The target is NADPH-quinone reductase (Modulator of drug activity B) from Pseudomonadota.

Target sequence: MPKALILYAHPTAELSRTNRLLLDAAARLPEVQIHDLYEHYPDFHIDVEHEQQLLGTVELIVMQHPIHWYSMPALQKQWLDSVLTRGWAFGHGGHALHGKRFWLVATTGGEEAAYRPQGRHGHRFADFLPPYQQTAALCGMQWQEPLILHGAHHIPPEQFQRHLQHYLAGLQA

Starting binder: DLAERVVERLVRIGRRMARRVENMDDPDQLRLVLQRVQAYVAERLSLVDVTPAQLARVQRAMQRVVDVVERKVRSN

Here is the predicted structure of the unmutated complex.
């Protein structure tokens, strides 16, 4: 049974070399299941029961996606809206996710330095995380320190290898 | 080869969608799924230059989806 489930949400997944390399390495891990949301649901019609069954079998839930408009891609949001139902994920009787670890693995096109009050994006990157953190908290999940690769289109090979090491360590923790 | 990766992914999507629509009964939902998958496939194909053989592979996978949807909508 897989220990970790990677919810991969990239609308143009074919174009992302960095995410492809990460997922290729993750695919070699026997206890990791990669679930490509845009491949399964290009029509945005989520099979809620199937997704809830997958979530029930794992200890680690990974949200892996590029940052689009300071947040998640549209299908990842649709997945959250559809799958994390009252009475299952939260609310009265909704403890299906309690105690599971929740881990954001994201990429940005912009450099970390642009995420400053005086930078192009006006805020530190962490200032965009509260919706993710509160989603985890509402569902009783344990928020993990996110793994963020800034400047994903121009990353030097040594820096990418360190990022890959952290990624694989986190998946196996 | 980017074009081949795109084509392989779209073929998988088509095959998966054909199986999904077999288990759907609402004709309005079936039409919507088909429209959205066709739009997604067309958009992805526009990102690359594909050979006629590559295009034919994607078209065959999508034709399965079309065939199932048309049959089920007609049977309604």
């Amino acid at each position: 049974m897989p220990k970790a489930l990677i919810l991969y949400a990239h609308p143009t997944a074919e174009l992302s070399r960095t995410n492809r390399l990460l997922l290729d390495a993750a695919a070699r891990l026997p206890e990791v299941q990669i679930h490509d949301l845009y491949e399964h649901y290009p029509d945005f019609h989520i099979d809620v029961e199937h997704e809830q069954q997958l979530l029930g079998t794992v200890e680690l839930i990974v949200m892996q996606h590029p940052i689009h408009w300071y947040s998640m891609p549209a299908l990842q949001k649709q997945w959250l809206d559809s799958v994390l139902t009252r009475g299952w994920a939260f609310g009265h009787g909704g403890h299906a996710l309690h105690g599971k670890r929740f881990w954001l693995v994201a990429t940005t096109g912009g450099e970390e330095a642009a995420y400053r009050p005086q930078g192009r994006h006006g805020h530190r990157f962490a200032d965009f995380l509260p919706p993710y953190q509160q989603t985890a908290a509402l569902c009783g999940m344990q928020w993990q320190e996110p793994l963020i690769l800034h400047g994903a289109h121009h990353i030097p090979p040594e820096q990418f290898q360190r990022h890959l090491q952290h990624y694989l360590a986190g998946l196996q923790a | 080869d980017l074009a081949e990766r795109v084509v392989e992914r779209l073929v998988r999507i088509g095959r998966r969608m054909a199986r999904r629509v077999e288990n759907m009964d609402d004709p309005d939902q079936l039409r919507l799924v088909l429209q959205r998958v066709q739009a997604y496939v067309a958009e992805r194909l526009s990102l690359v230059d594909v050979t006629p053989a590559q295009l034919a592979r994607v078209q065959r996978a999508m034709q399965r989806v079309v065939d199932v949807v048309e049959r089920k909508v007609r049977s309604n």

Nothing here is measured: all structures and binding effects are predicted.

Problem. Does R to Y at binder position 9 strengthen predicted binding?

Solution. No, it roughly matches the starting design, which remains the parent. In helix 1, R9 forms salt bridges with target E14, D36 and E39. Y9 instead packs against A13, D36 and E39 and hydrogen-bonds to D36 and the E39 backbone, apparently compensating for the lost charge.

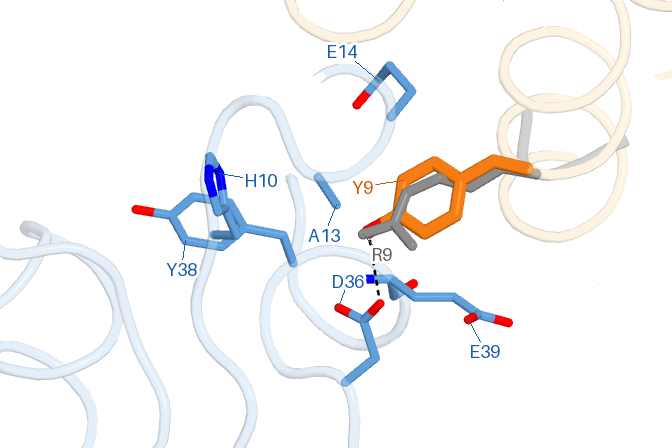
R to Y at position 9 beside target E14, D36 and E39, with the old side chain gray, the new orange and the target blue. Throughout, dashed lines are the polar contacts of just the one model drawn; some don't hold up in repeat predictions, and the text doesn't count them.

Problem. Where do R to I at position 12, R to N at 36 and V to K at 37 put predicted binding relative to the parent?

Solution. Far behind, with no reliable binding pose. The parent's R12 pairs with target E39, while its R36, in helix 2, hydrogen-bonds to the target D43 backbone and V37 grazes P42 and D43. Losing both arginines may matter, but no substitution is isolated.

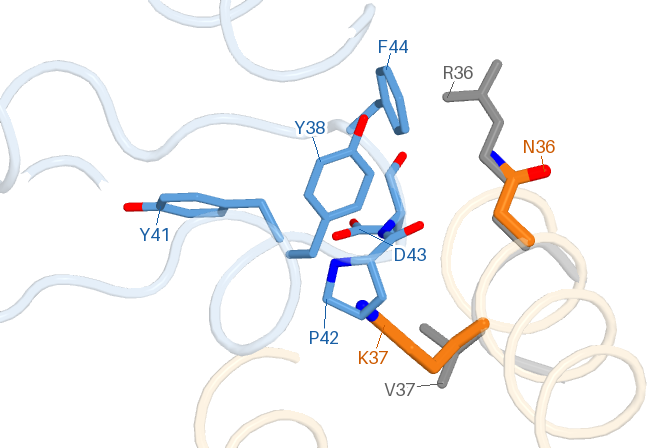
Binder K37 and N36, overlaid on the parent's pose, near target P42 and D43.

Problem. Does R to K at position 19 impair predicted binding?

Solution. No, it is about unchanged, and the parent stays. Neither side chain, in helix 1, makes lasting contact with the target.

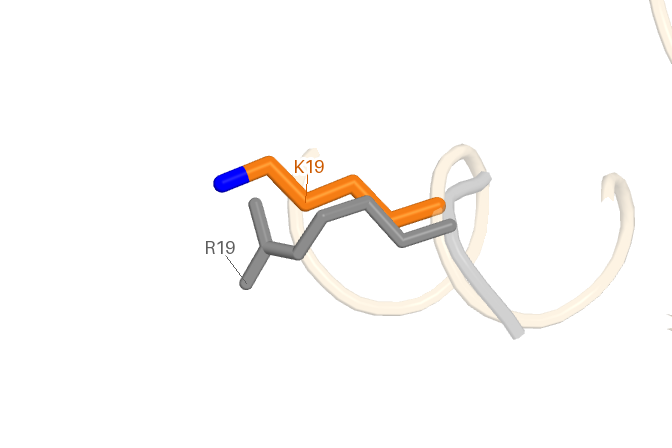
R to K at position 19, with no target residue near enough to draw.

Problem. What happens to computed affinity with R to H at position 12?

Solution. It falls. H12 still touches target E39, but a hydrogen bond replaces the salt bridge. Histidine is shorter and mostly neutral, so probably a poorer partner for this carboxylate.

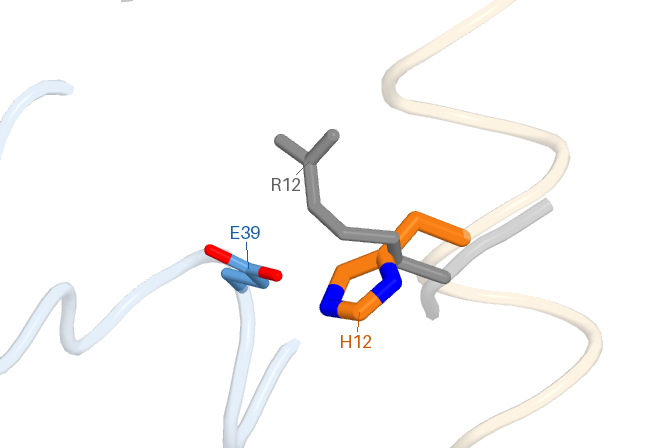
R to H at position 12, beside target E39.

Problem. Does R to Q at position 9 bring stronger predicted binding?

Solution. No, it weakens. Q9 only brushes target E14, D36 and E39, seemingly offering neither arginine's charge nor tyrosine's broad packing surface.

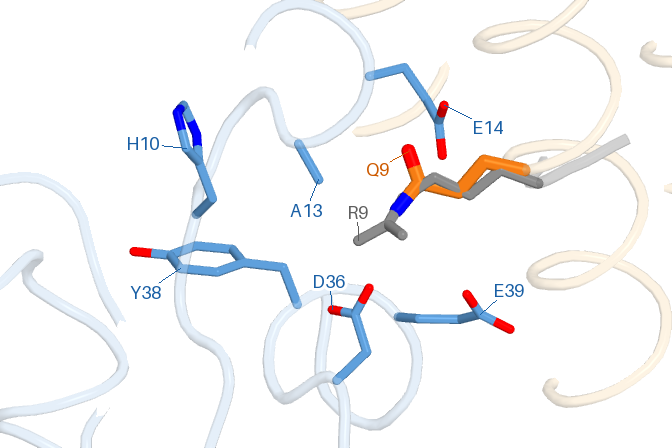
R to Q at position 9, near target E14, D36 and E39.

Problem. Where does R to G at position 9 stand against the parent in modelled binding?

Solution. Behind. Glycine loses all of this position's steady contacts and may also loosen the helix. A new salt bridge from binder R44 to target E14 evidently falls short of compensating.

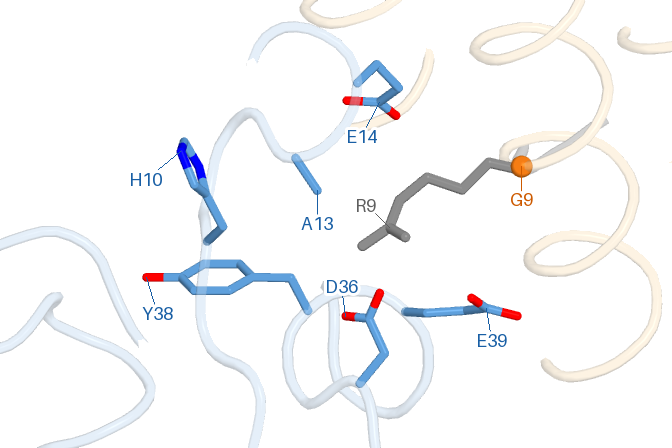
R to G at position 9, near target E14, D36 and E39.

Problem. Does M to F at position 24 impair predicted binding?

Solution. No, it improves it, and this variant becomes the parent. Loop residue M24 has no steady contact, whereas F24 packs against target H45, plausibly because the two rings suit each other. Binder M17, R20 and Y40 also gain contacts with target D43, Y41 and the P11 backbone, respectively.

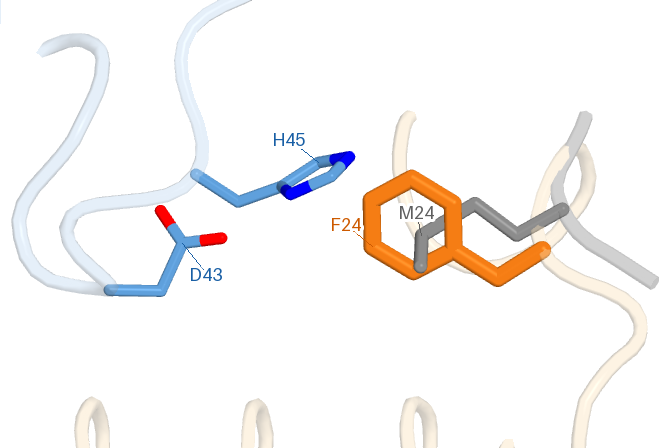
M to F at position 24, near target D43 and H45.

Problem. What happens to expected affinity with R to M at position 16, R to E at 36 and R to Q at 44?

Solution. It falls sharply, and the pose becomes uncertain. In the parent, these arginines hydrogen-bond to target H40, the D43 backbone and the P11 backbone, respectively. Repulsion between binder E36 and target D43 is a plausible but untested cause.

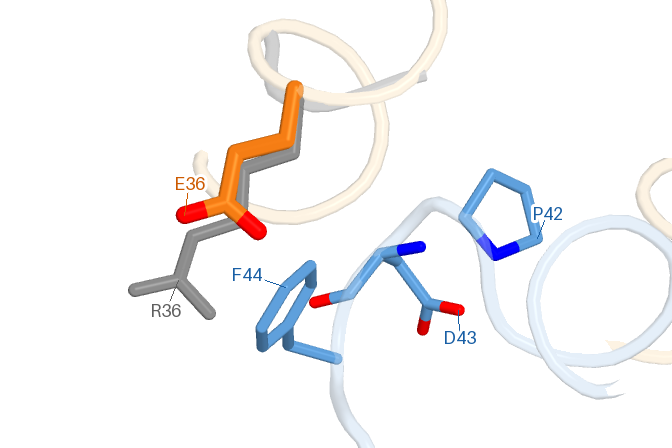
R to E at position 36, overlaid on the parent's pose, near target P42, D43 and F44.

Problem. Do R to N at position 12, I to D at 13 and V to I at 37 strengthen predicted binding?

Solution. No, it weakens greatly, leaving no trustworthy pose. Binder R12 and I13 both contact target E39 in the parent. Removing a positive charge and adding a negative one there probably hurts, though the change at 37, by target P42 and D43, could contribute.

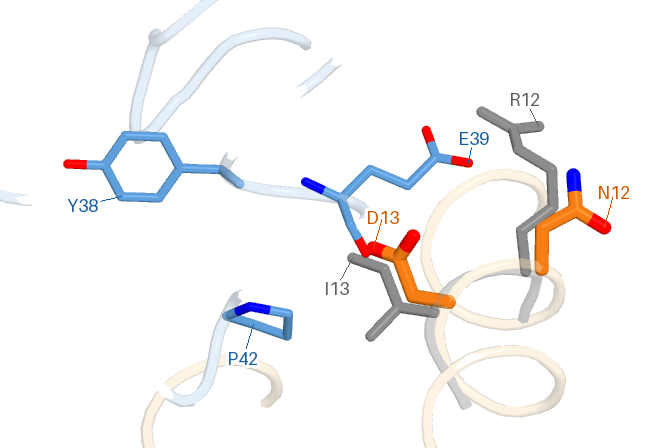
Binder D13 and N12, overlaid on the parent's pose, near target Y38, E39 and P42.

Problem. Where do R to W at position 5, R to N at 20 and R to K at 36 leave modelled binding?

Solution. Behind the parent. In helix 1, W5 removes a like-charge encounter with target R20 and adds packing on A13 and E14. However, binder N20 gives up the salt bridge to target D43 and hydrogen bonds to the H40 and H45 backbones, while K36 loses its bond to the D43 backbone. Binder L2 also loses its packing on target E14 and L15. Together, the losses seem to dominate.

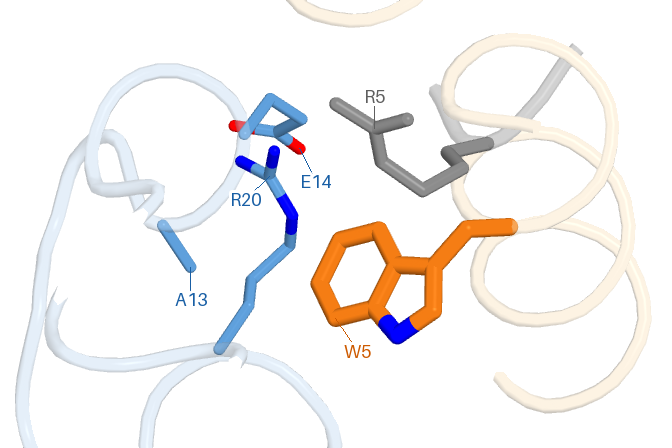
R to W at position 5, near target A13, E14 and R20.

Problem. Do R to I at position 16, R to Q at 44 and S to A at 75 impair predicted binding?

Solution. No, it improves greatly, and all three enter the parent. I16 trades a hydrogen bond to target H40 for packing against both E39 and H40. Q44 keeps the bond to the target P11 backbone, and position 75, in helix 3, stays out of contact. The salt bridge to target E14 passes from binder R9 to R5. Nonpolar packing at 16 may help, but this round cannot apportion credit.

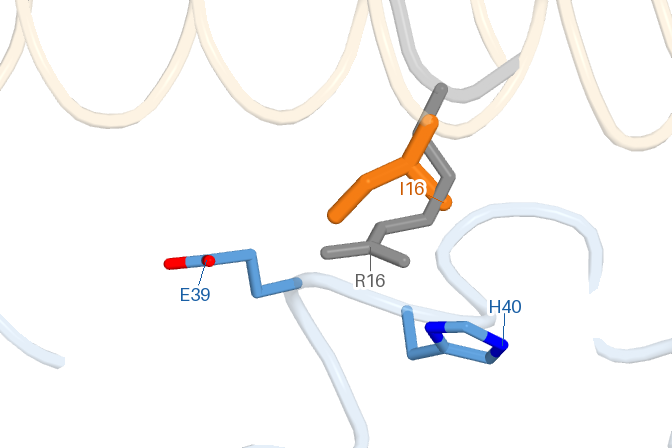
R to I at position 16, beside target E39 and H40.

Problem. What happens to computed affinity with R to H at position 9?

Solution. It drops. H9 packs against target E14 and E39 but loses the salt bridges to D36 and E39. Unlike tyrosine, it supplies no replacement hydrogen bonds, perhaps for lack of reach.

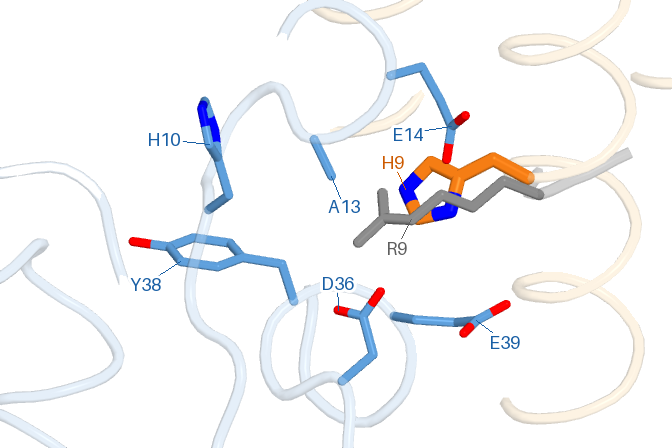
R to H at position 9, near target E14, D36 and E39.

Problem. Does R to E at position 5 bring stronger predicted binding?

Solution. No, it weakens. E5 turns the repulsion from target R20 into a salt bridge, but forfeits the bridge to target E14 and packing on both residues. Those contacts appear to be worth more.

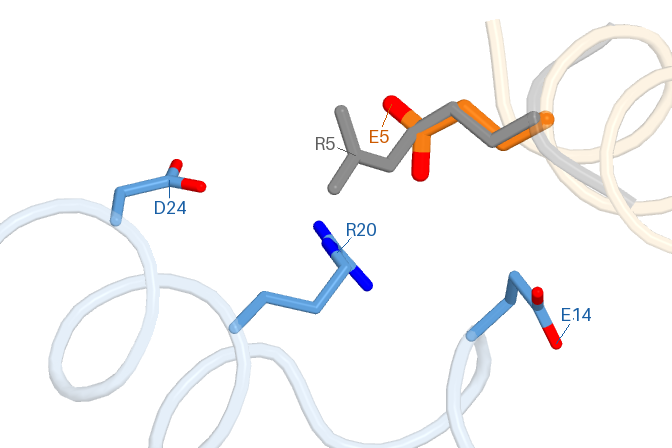
R to E at position 5, near target E14, R20 and D24.

Problem. Where does V to K at position 33 stand in modelled binding?

Solution. Behind the parent. V33, in helix 2, packs against target D43. K33 forms a salt bridge with it and hydrogen-bonds to target H45, while binder Q29 loses its own bond to H45. The contacts alone do not explain the decline; confining a long, charged side chain may be costly.

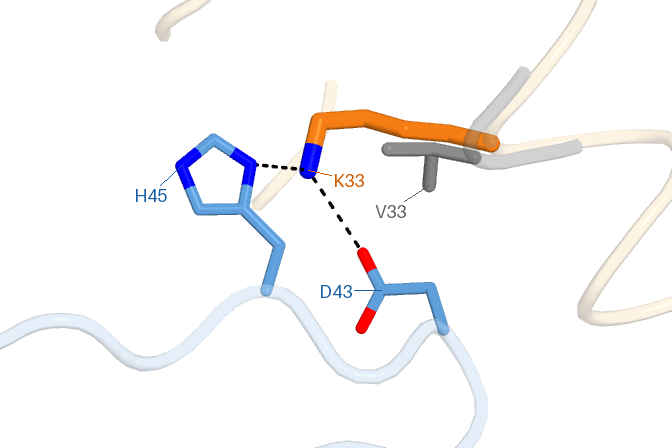
V to K at position 33, beside target D43 and H45.

Problem. Does V to S at position 33 impair predicted binding?

Solution. No, it improves it, and the parent now carries S33. Serine keeps the packing on target D43 and adds a hydrogen bond, while binder Q29 shifts from bonding with target H45 to packing against it. A small hydroxyl seems to suit this carboxylate better than valine's methyl groups or lysine's long chain.

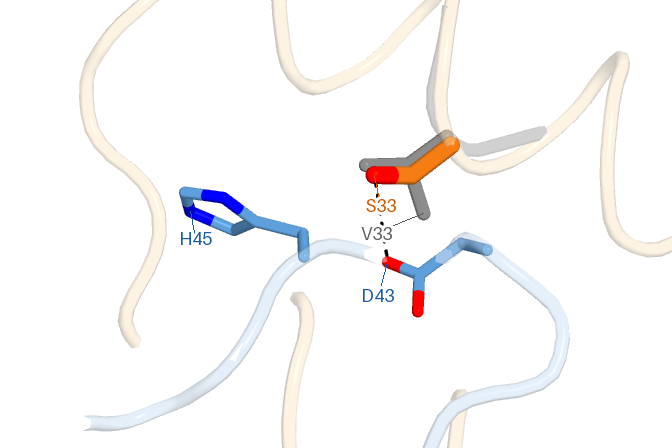
V to S at position 33, beside target D43 and H45.

Problem. What happens to expected affinity with R to S at position 9, F to M at 24 and S to N at 33?

Solution. It falls steeply. S9 loses the salt bridges to target D36 and E39, and M24 merely skims H45, both echoing earlier single substitutions. N33 retains the hydrogen bond to target D43, but its own effect is unknown.

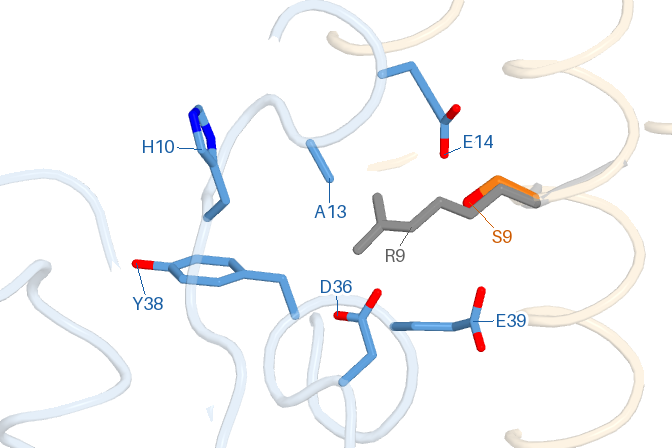
R to S at position 9, near target E14, D36 and E39.

Problem. Does Q to Y at position 29 strengthen predicted binding?

Solution. No, it weakens. Q29, in helix 2, rests against target H45, whereas Y29 finds no lasting contact. The bulkier ring may not fit here.

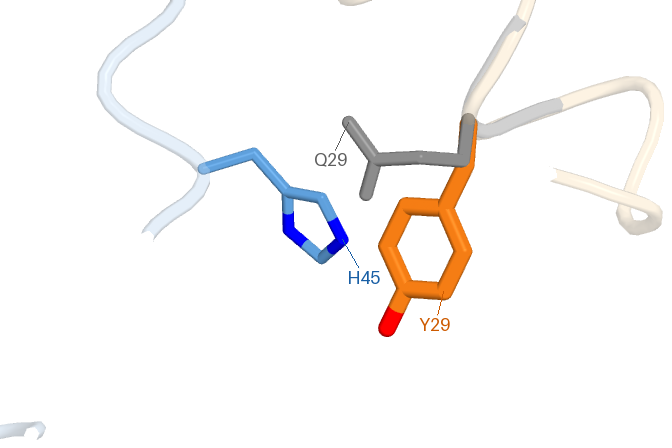
Q to Y at position 29, near target H45.

Problem. Where do R to Y at position 12, R to K at 20 and Y to F at 40 leave modelled binding?

Solution. Behind the parent, which is retained. Y12 loses the salt bridge to target E39. K20 still pairs with target D43 but loses Y41 packing and the H40 backbone bond. F40, in helix 2, lacks the hydroxyl to bond with the target P11 backbone. Binder I16 also loses its packing. Any of these could contribute.

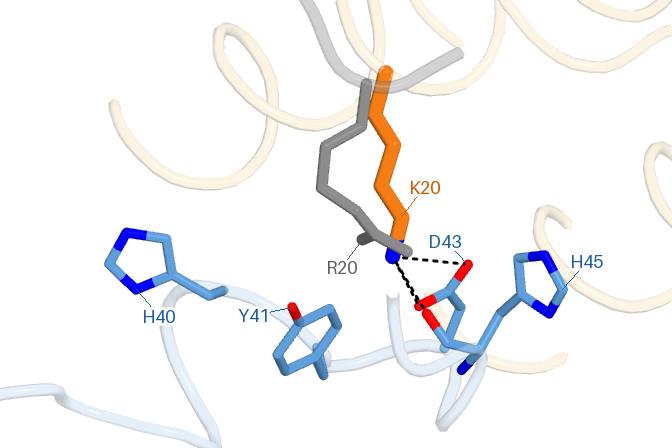
R to K at position 20, near target H40, Y41, D43 and H45.

The best design carries F24, I16, Q44, A75 and S33, and is predicted to bind far better than the start.

Final binder: DLAERVVERLVRIGRIMARRVENFDDPDQLRLSLQRVQAYVAEQLSLVDVTPAQLARVQRAMQRVVDVVERKVRAN

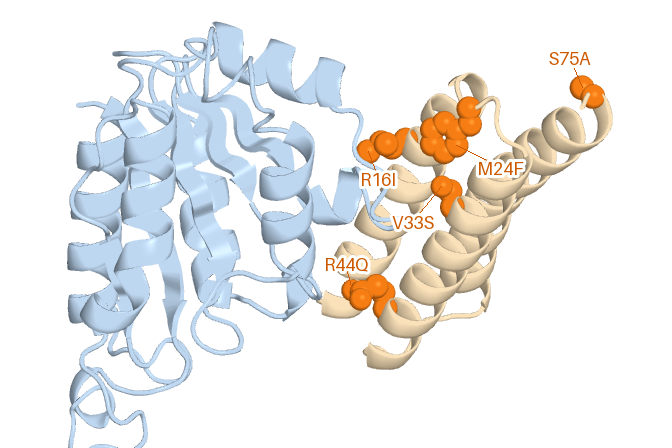
The final complex, with the target pale blue, the binder pale orange and the changed side chains as orange spheres.

The predictions favor long, positive side chains facing the target's acidic surface: binder R5 at E14, R9 at D36 and E39, R12 at E39, and R20 and R36 at D43. Tyrosine does about as well at 9 in the starting design. They also favor an aromatic ring at 24 and glutamine at 29 against target H45, and a small hydrogen-bond donor at 33 against D43.

With support only from combined substitutions, they favor nonpolar I13 and I16 over target E39 and H40, and Y40 and Q44 bonding to the target P11 backbone. They disfavor shorter side chains at 9 and 12, glutamate at 5, tyrosine at 29, lysine at 33 and, less certainly, acidic residues at 13 and 36. A new salt bridge alone does not guarantee a predicted gain.